# Variants of a minibinder against mRNA interferase

The binder covered two neighbouring patches on its target, mRNA interferase: a loop rich in prolines and aromatic residues, and a largely hydrophobic surface formed by the last helix and the C-terminal tail. All structures and outcomes described here were computed, not measured.

Target sequence: MAETRSRRTGRQDFPQRGEIFLTALDPALGHEIKKTRPALVIQNDVTNRYGMTTIVAAITSKVWVPPYPNEVVIQPSTTGLDVVSTVRLDQIRTVDRKRLLKRLGKADERVMRKVDEAISISLGLVKL

Starting binder, 63 residues: DWRETVRAMFKRGKEGGDLLLALVQILVLIKRELGEKKFQAAKEAIKKNPDDPEAIVAAAESA

Co-folded model of the target and the binder:
């Protein structure tokens, strides 16, 4: 049965889109976000289930109000993180699943709709 | 209010030393919220006076 979530285990065996993981981002270069920090899984779940890599957007505790259109501010109540944070859709990265150290939470559907919009801006799917 | 959002984004870019990236995000906002005509007016205002957020707001308002 190819369900996206198993109710018996409470979670599936692969990183799912919308999940937030403590993620090892080193080594990194230049203006790339570094260190071990939260990151949001944004790759589709078919590829997440069967692939050895996933795609993440880095999360920072720096928050601007209002955020840029390619950023999404996220609340502890909707993610399970400790502090208000920003998902940086200008900091998208393919990572090996081994970089995902610990599941921290999951962004709700409202957050993910904003993330989808921000992805479209960063990847040039919205023409300027 | 989109005007205050523009001003806040501009201030962030200016103070953070990354004004050009902030101006790109301002244009994205204006296009998304206000449409193509106002976007083009804002773009032209940026070309003339990239360091004047009130010129950007005024151009978008009047377009």
């Amino acid at each position: 049965m190819a369900e996206t979530r198993s109710r018996r285990t409470g979670r599936q065996d692969f990183p799912q889109r919308g999940e937030i993981f403590l993620t090892a981002l080193d080594p990194a270069l230049g203006h790339e976000i570094k260190k071990t920090r939260p990151a949001l899984v944004i790759q589709n779940d078919v590829t997440n289930r069967y692939g050895m890599t996933t795609i993440v957007a880095a999360i920072t505790s720096k928050v601007w109000v209002p955020p840029y259109p390619n950023e999404v501010v996220i609340q502890p109540s909707t993610t399970g993180l400790d502090v208000v944070s920003t998902v940086r859709l200008d900091q998208i990265r393919t990572v090996d699943r081994k970089r995902l150290l610990k599941r921290l939470g999951k962004a709700d559907e409202r957050v993910m709709r904003k993330v989808d919009e921000a992805i479209s801006i960063s990847l040039g799917l919205v023409k300027l | 209010d989109w005007r205050e959002t523009v001003r806040a984004m501009f201030k962030r870019g200016k103070e953070g030393g990354d004004l050009l990236l902030a101006l790109v995000q301002i244009l994205v906002l204006i296009k998304r919220e206000l449409g193509e005509k106002k976007f083009q007016a804002a773009k032209e205002a940026i070309k003339k006076n990239p360091d004047d957020p009130e010129a950007i707001v005024a151009a978008a308002e009047s377009a």

Binder helix 1 lay against the target loop running from Trp64 to Glu71. Helix 2 spanned that loop and the patch around target Ile121 and Leu128, and helix 3 reached the tail. Below, target residues are always labelled as such; all others belong to the binder. Each mutant was made from, and compared with, the current lead, initially the starting design.

1. Val24Tyr changed a helix 2 residue that only grazed target Leu128. The mutant scored far above the starting design and became the current lead. Tyr24 packed against that leucine, suggesting that the larger side chain covered hydrophobic surface that valine could hardly reach.

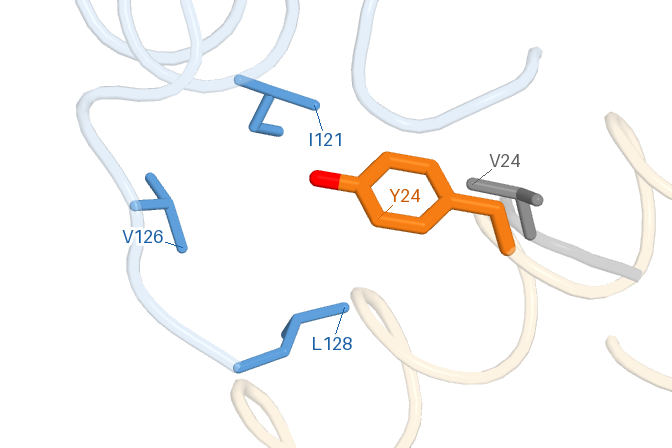
Val24Tyr is shown with the old side chain in gray, the new one in orange, and target Ile121, Val126 and Leu128 in blue. Throughout, dashed lines are the polar contacts of just the one model drawn; the text follows the consensus of the predictions, so the two can differ.

2. Val28Met altered a helix 2 residue nestled among target Pro69, Ile121 and Leu128. It scored below the current lead and was dropped. Both Met28 and Lys31 traded contact with target Leu128 for target Val126, so the longer side chain may have disturbed the fit of the tail.

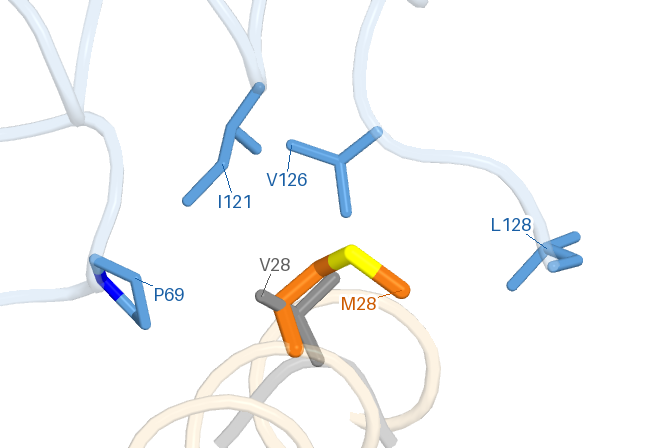
Val28Met is shown with target Pro69, Ile121, Val126 and Leu128.

3. Ala22Glu replaced a small helix 2 residue resting against target Tyr68. This mutant scored far below the current lead and could not be placed reliably on the target. No contacts were available to explain the loss, though a larger, charged group plausibly fitted poorly beside the ring.

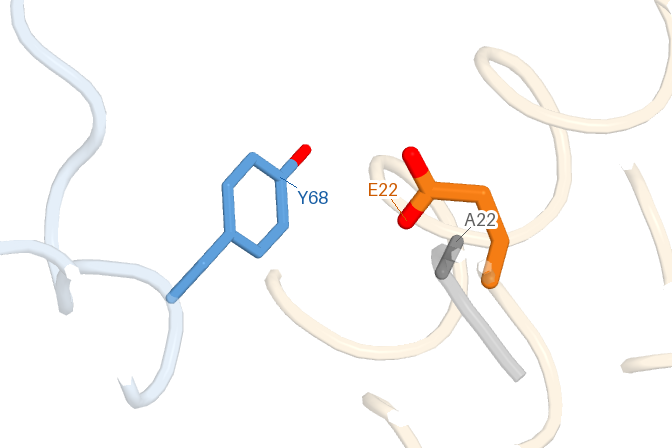
Ala22Glu is shown with target Tyr68.

4. Phe39Leu changed the helix 3 residue that lay against target Leu128. Scoring above the current lead, it was carried forward with Tyr24. Leu39 touched the same partner, so the contacts did not explain the gain; a less bulky side chain may have been easier to accommodate.

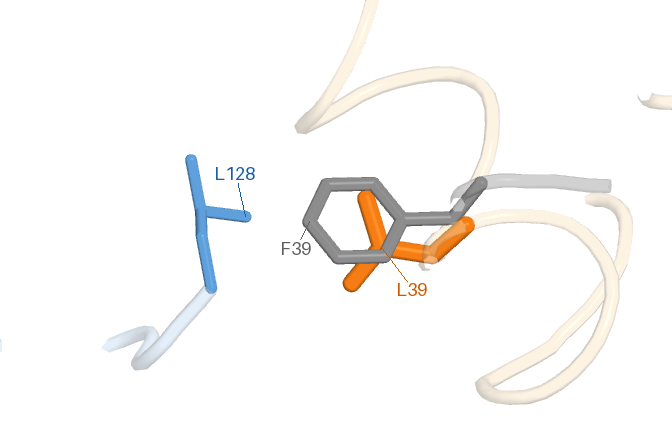
Phe39Leu is shown with target Leu128.

5. Gln25Arg and Val28Leu came together on helix 2. Gln25 had touched target Tyr68, Pro69 and Asn70, hydrogen bonding to the asparagine's backbone, while Val28 had touched target Pro69, Ile121 and Leu128. The pair scored far below the current lead. Arg25 still bonded to target Asn70, but no longer to its backbone, and Leu28 added target Val126. Either replacement could have been responsible.

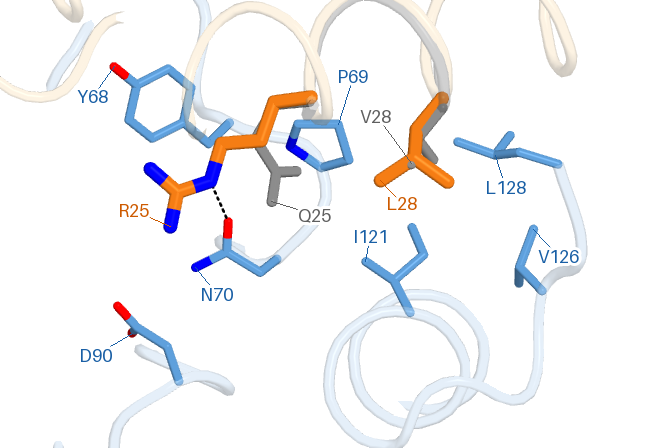
Gln25Arg and Val28Leu are shown with target Tyr68, Pro69, Asn70, Ile121, Val126 and Leu128.

6. Val28Leu was next made alone, at the junction of target Pro69, Ile121 and Leu128. It scored below the current lead. Leucine kept those partners and also reached target Val126, as methionine had, suggesting a space better suited to compact valine. The steeper fall of the preceding pair implied an additional cost from Arg25.

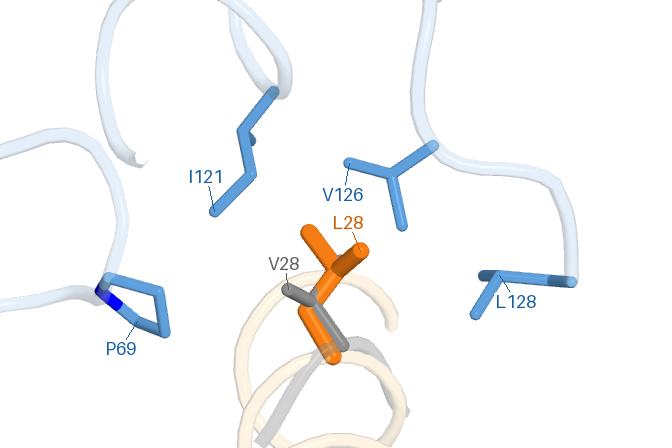
Val28Leu is shown with target Pro69, Ile121, Val126 and Leu128.

7. Arg32His replaced a helix 2 residue that formed a salt bridge with target Glu117. The mutant scored about level with the current lead and was not kept. His32 hydrogen bonded to the glutamate and packed against it and target Ile121, perhaps compensating for the lost bridge.

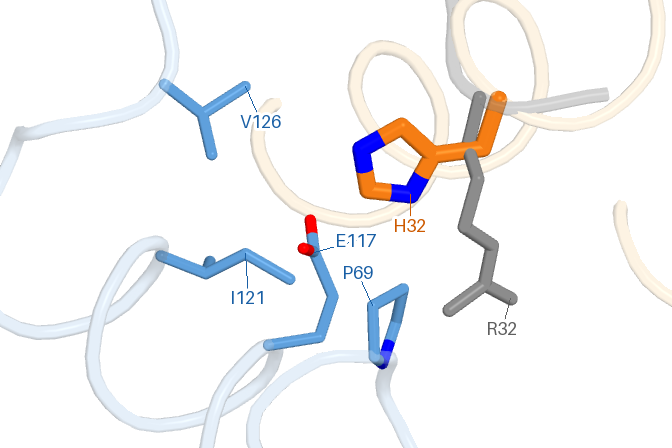
Arg32His is shown with target Pro69, Glu117, Ile121 and Val126.

8. Arg12Val changed a helix 1 residue that lay against target Trp64 and Tyr68 and formed a salt bridge with target Glu71. It scored far below the current lead, and no dependable model of the complex emerged. Valine presumably lacked both the reach and the charge for this site.

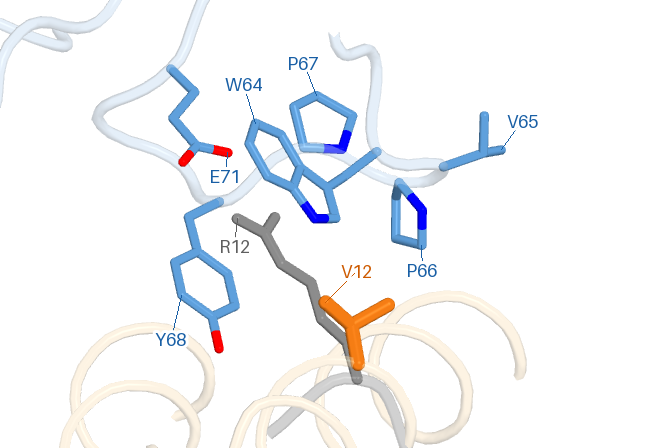
Arg12Val is shown with the target loop, including Trp64, Tyr68 and Glu71.

9. Gln25Val and Arg32Lys altered the residues bonded to the backbone of target Asn70 and to target Glu117, respectively. Together they scored far below the current lead. Lys32 preserved the salt bridge, whereas Val25 lost target Asn70, and Ala22 and Val28 lost their loop contacts. Shortening residue 25 was the likelier cause, although it was not isolated.

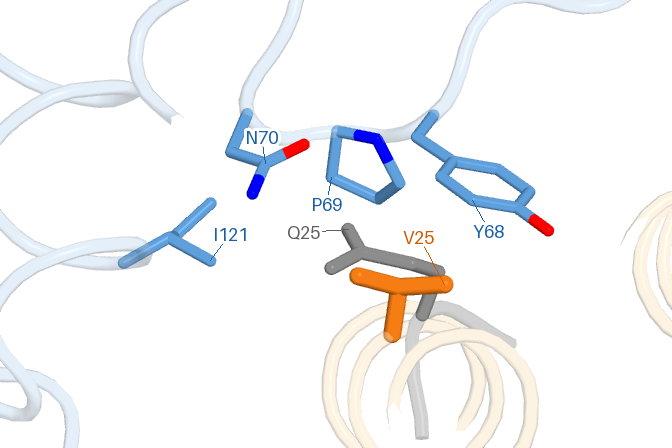
Gln25Val is shown with target Tyr68, Pro69, Asn70 and Ile121.

10. Leu39Val shortened the helix 3 side chain touching target Leu128. The result was roughly a tie, and the current lead kept leucine. Val39 made no lasting target contact, while Lys43 picked up target Leu128. The earlier gain here may therefore have owed more to removing phenylalanine than to leucine's own packing.

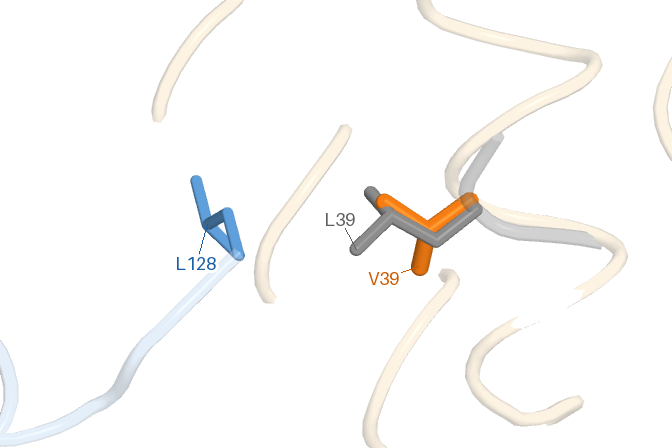
Leu39Val is shown with target Leu128.

11. Arg32Val and Leu39Lys replaced the salt-bridge partner of target Glu117 and a packing partner of target Leu128. This mutant scored below the current lead. Val32 lost steady contact with the target, while Lys39 touched target Leu128 and hydrogen bonded to its backbone. The cost could have come from abandoning the glutamate, placing a charge beside the leucine, or both.

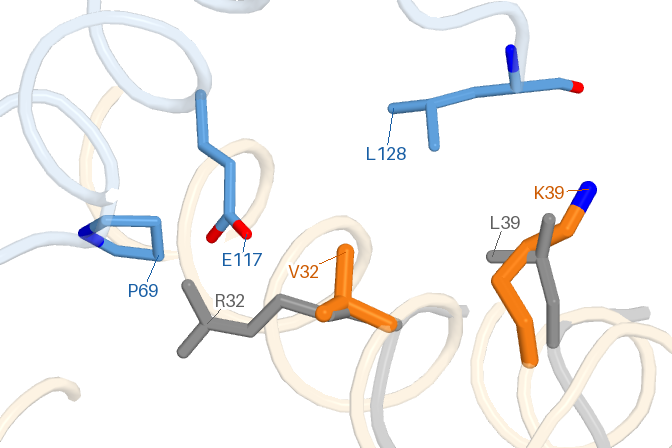
Arg32Val and Leu39Lys are shown with target Pro69, Glu117 and Leu128.

12. Met9Tyr, on helix 1, was paired with Gln25His. Both old residues had touched target Tyr68 and Pro69, and Gln25 had also bonded to target Asn70. The mutant scored above the current lead, and both replacements were kept. Tyr9 lay along target Pro66 through Pro69 and hydrogen bonded to the backbone of target Pro67. His25 retained glutamine's packing without its hydrogen bond. Aromatic rings pack well against prolines, a plausible benefit, but neither replacement could be credited alone.

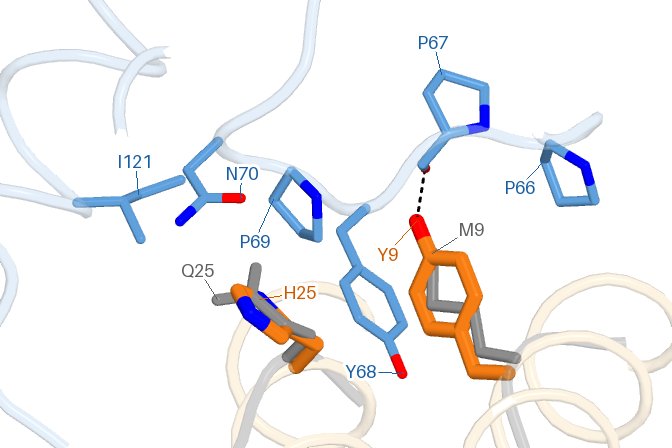
Met9Tyr and Gln25His are shown with target Pro66 through Asn70 and Ile121.

13. Arg12Met put a long, neutral side chain where arginine had engaged target Trp64, Tyr68 and Glu71. It scored far below the current lead. Met12 held only the tyrosine, suggesting that length could not substitute for arginine's salt bridge and its packing against tryptophan.

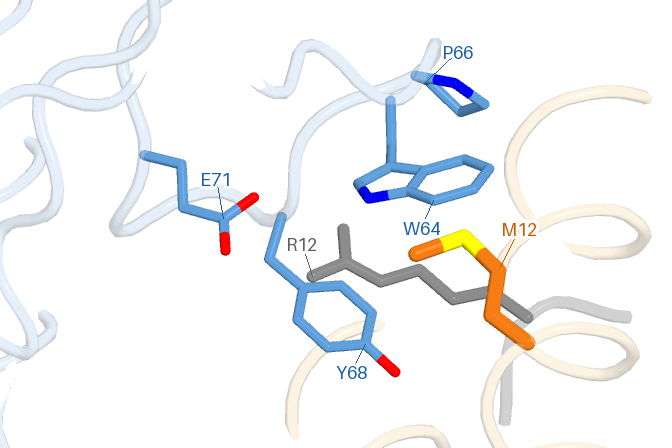
Arg12Met is shown with target Trp64, Pro66, Tyr68 and Glu71.

14. His25Phe exchanged the ring lying against target Tyr68, Pro69 and Asn70. The mutant scored about the same as the current lead, so histidine stayed. Phe25 kept all those partners, implying that a flat shape mattered more here than histidine's polarity.

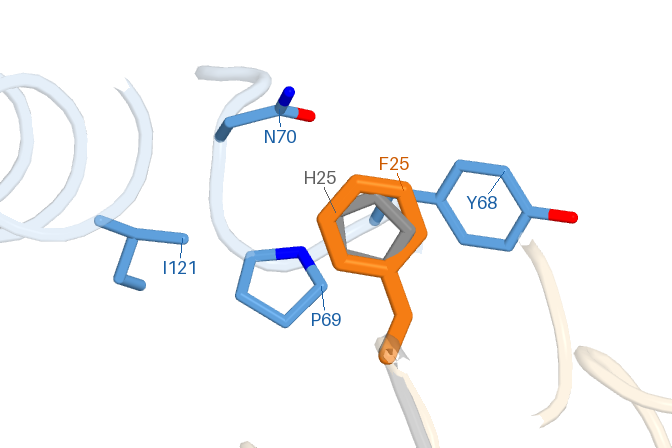
His25Phe is shown with target Tyr68, Pro69, Asn70 and Ile121.

15. Tyr9Gly and Arg12Ile changed the helix 1 residues covering target Pro66 through Pro69, Trp64 and Glu71. The pair scored far below the current lead, and the binder's placement was uncertain. Much of the hold on the loop was probably gone, and glycine may also have destabilized the helix.

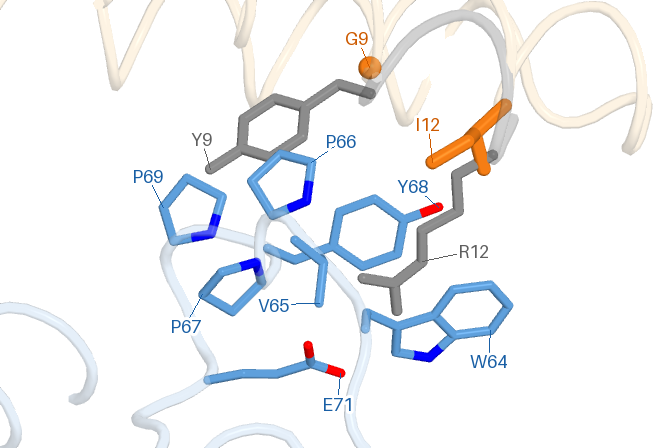
Tyr9Gly and Arg12Ile are shown with target Trp64 through Pro69 and Glu71.

16. His25Ile was combined with Arg32Ile. His25 had packed against target Tyr68, Pro69 and Asn70, while Arg32 by now only brushed target Pro69 and Glu117. This mutant scored below the current lead. Ile32 touched target Ile121, but Ile25 lost target Asn70 and Val28 lost target Pro69. The same losses had accompanied Val25, hinting that branching near the backbone suited position 25 poorly, though neither replacement was tested alone.

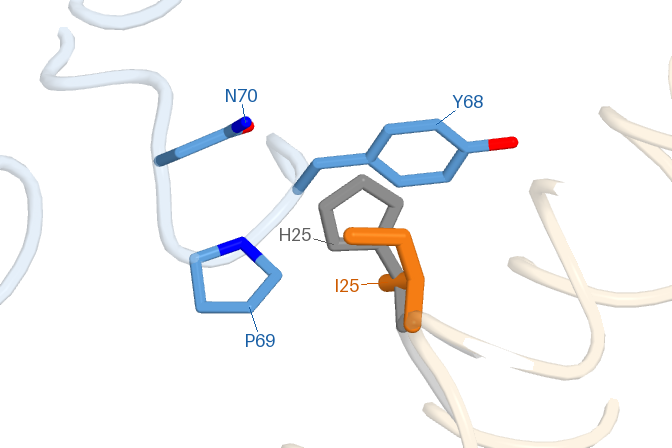
His25Ile is shown with target Tyr68, Pro69 and Asn70.

17. Tyr9Val replaced the ring that spanned target Pro66 through Pro69 and bonded to the loop's backbone. It scored far below the current lead. Val9 reached only target Pro66 and Tyr68, without the hydrogen bond, and Thr5 lost target Pro66. New loop contacts from Arg12, Leu21 and Ala22 apparently could not make up for tyrosine's coverage.

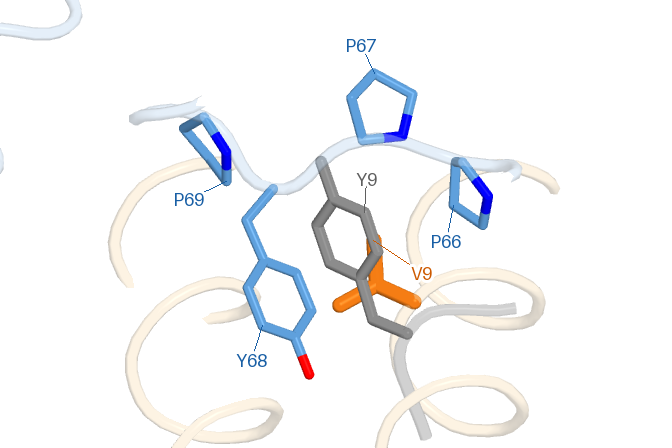
Tyr9Val is shown with target Pro66, Pro67, Tyr68 and Pro69.

The best design overall was mutant 12, which carried Met9Tyr, Val24Tyr, Gln25His and Phe39Leu. It scored far above the start, and its interface was predicted with confidence.

Final binder: DWRETVRAYFKRGKEGGDLLLALYHILVLIKRELGEKKLQAAKEAIKKNPDDPEAIVAAAESA

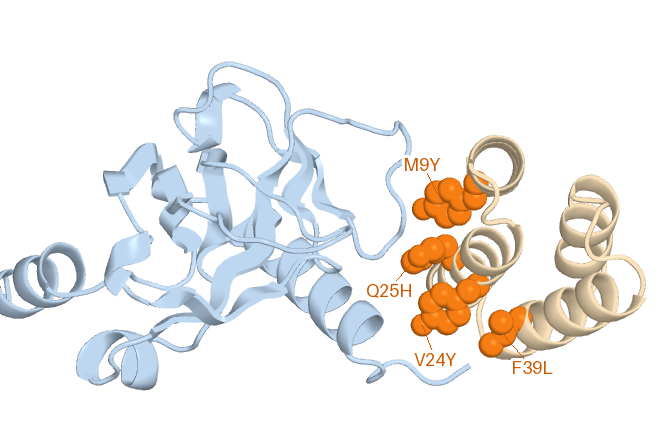
The final complex is shown with the target in pale blue, the binder in pale orange, and side chains that differ from the start as orange spheres.

Along the target loop, the predictions favored Arg12, to pair with target Glu71 and lie against the aromatic rings, and Tyr9, to cover the prolines and bond to the backbone. Position 25 accepted histidine or phenylalanine, both of which reached target Asn70. Toward the tail, they favored a large ring at 24 against target Leu128, compact valine at 28, and a modest aliphatic side chain at 39. Position 32 tolerated arginine or histidine near target Glu117.

The predictions disfavored neutral replacements for Arg12, small side chains at 9, glutamate at 22 and longer side chains at 28. Arginine, valine and isoleucine at 25 also looked unfavorable, although that evidence came only from paired replacements.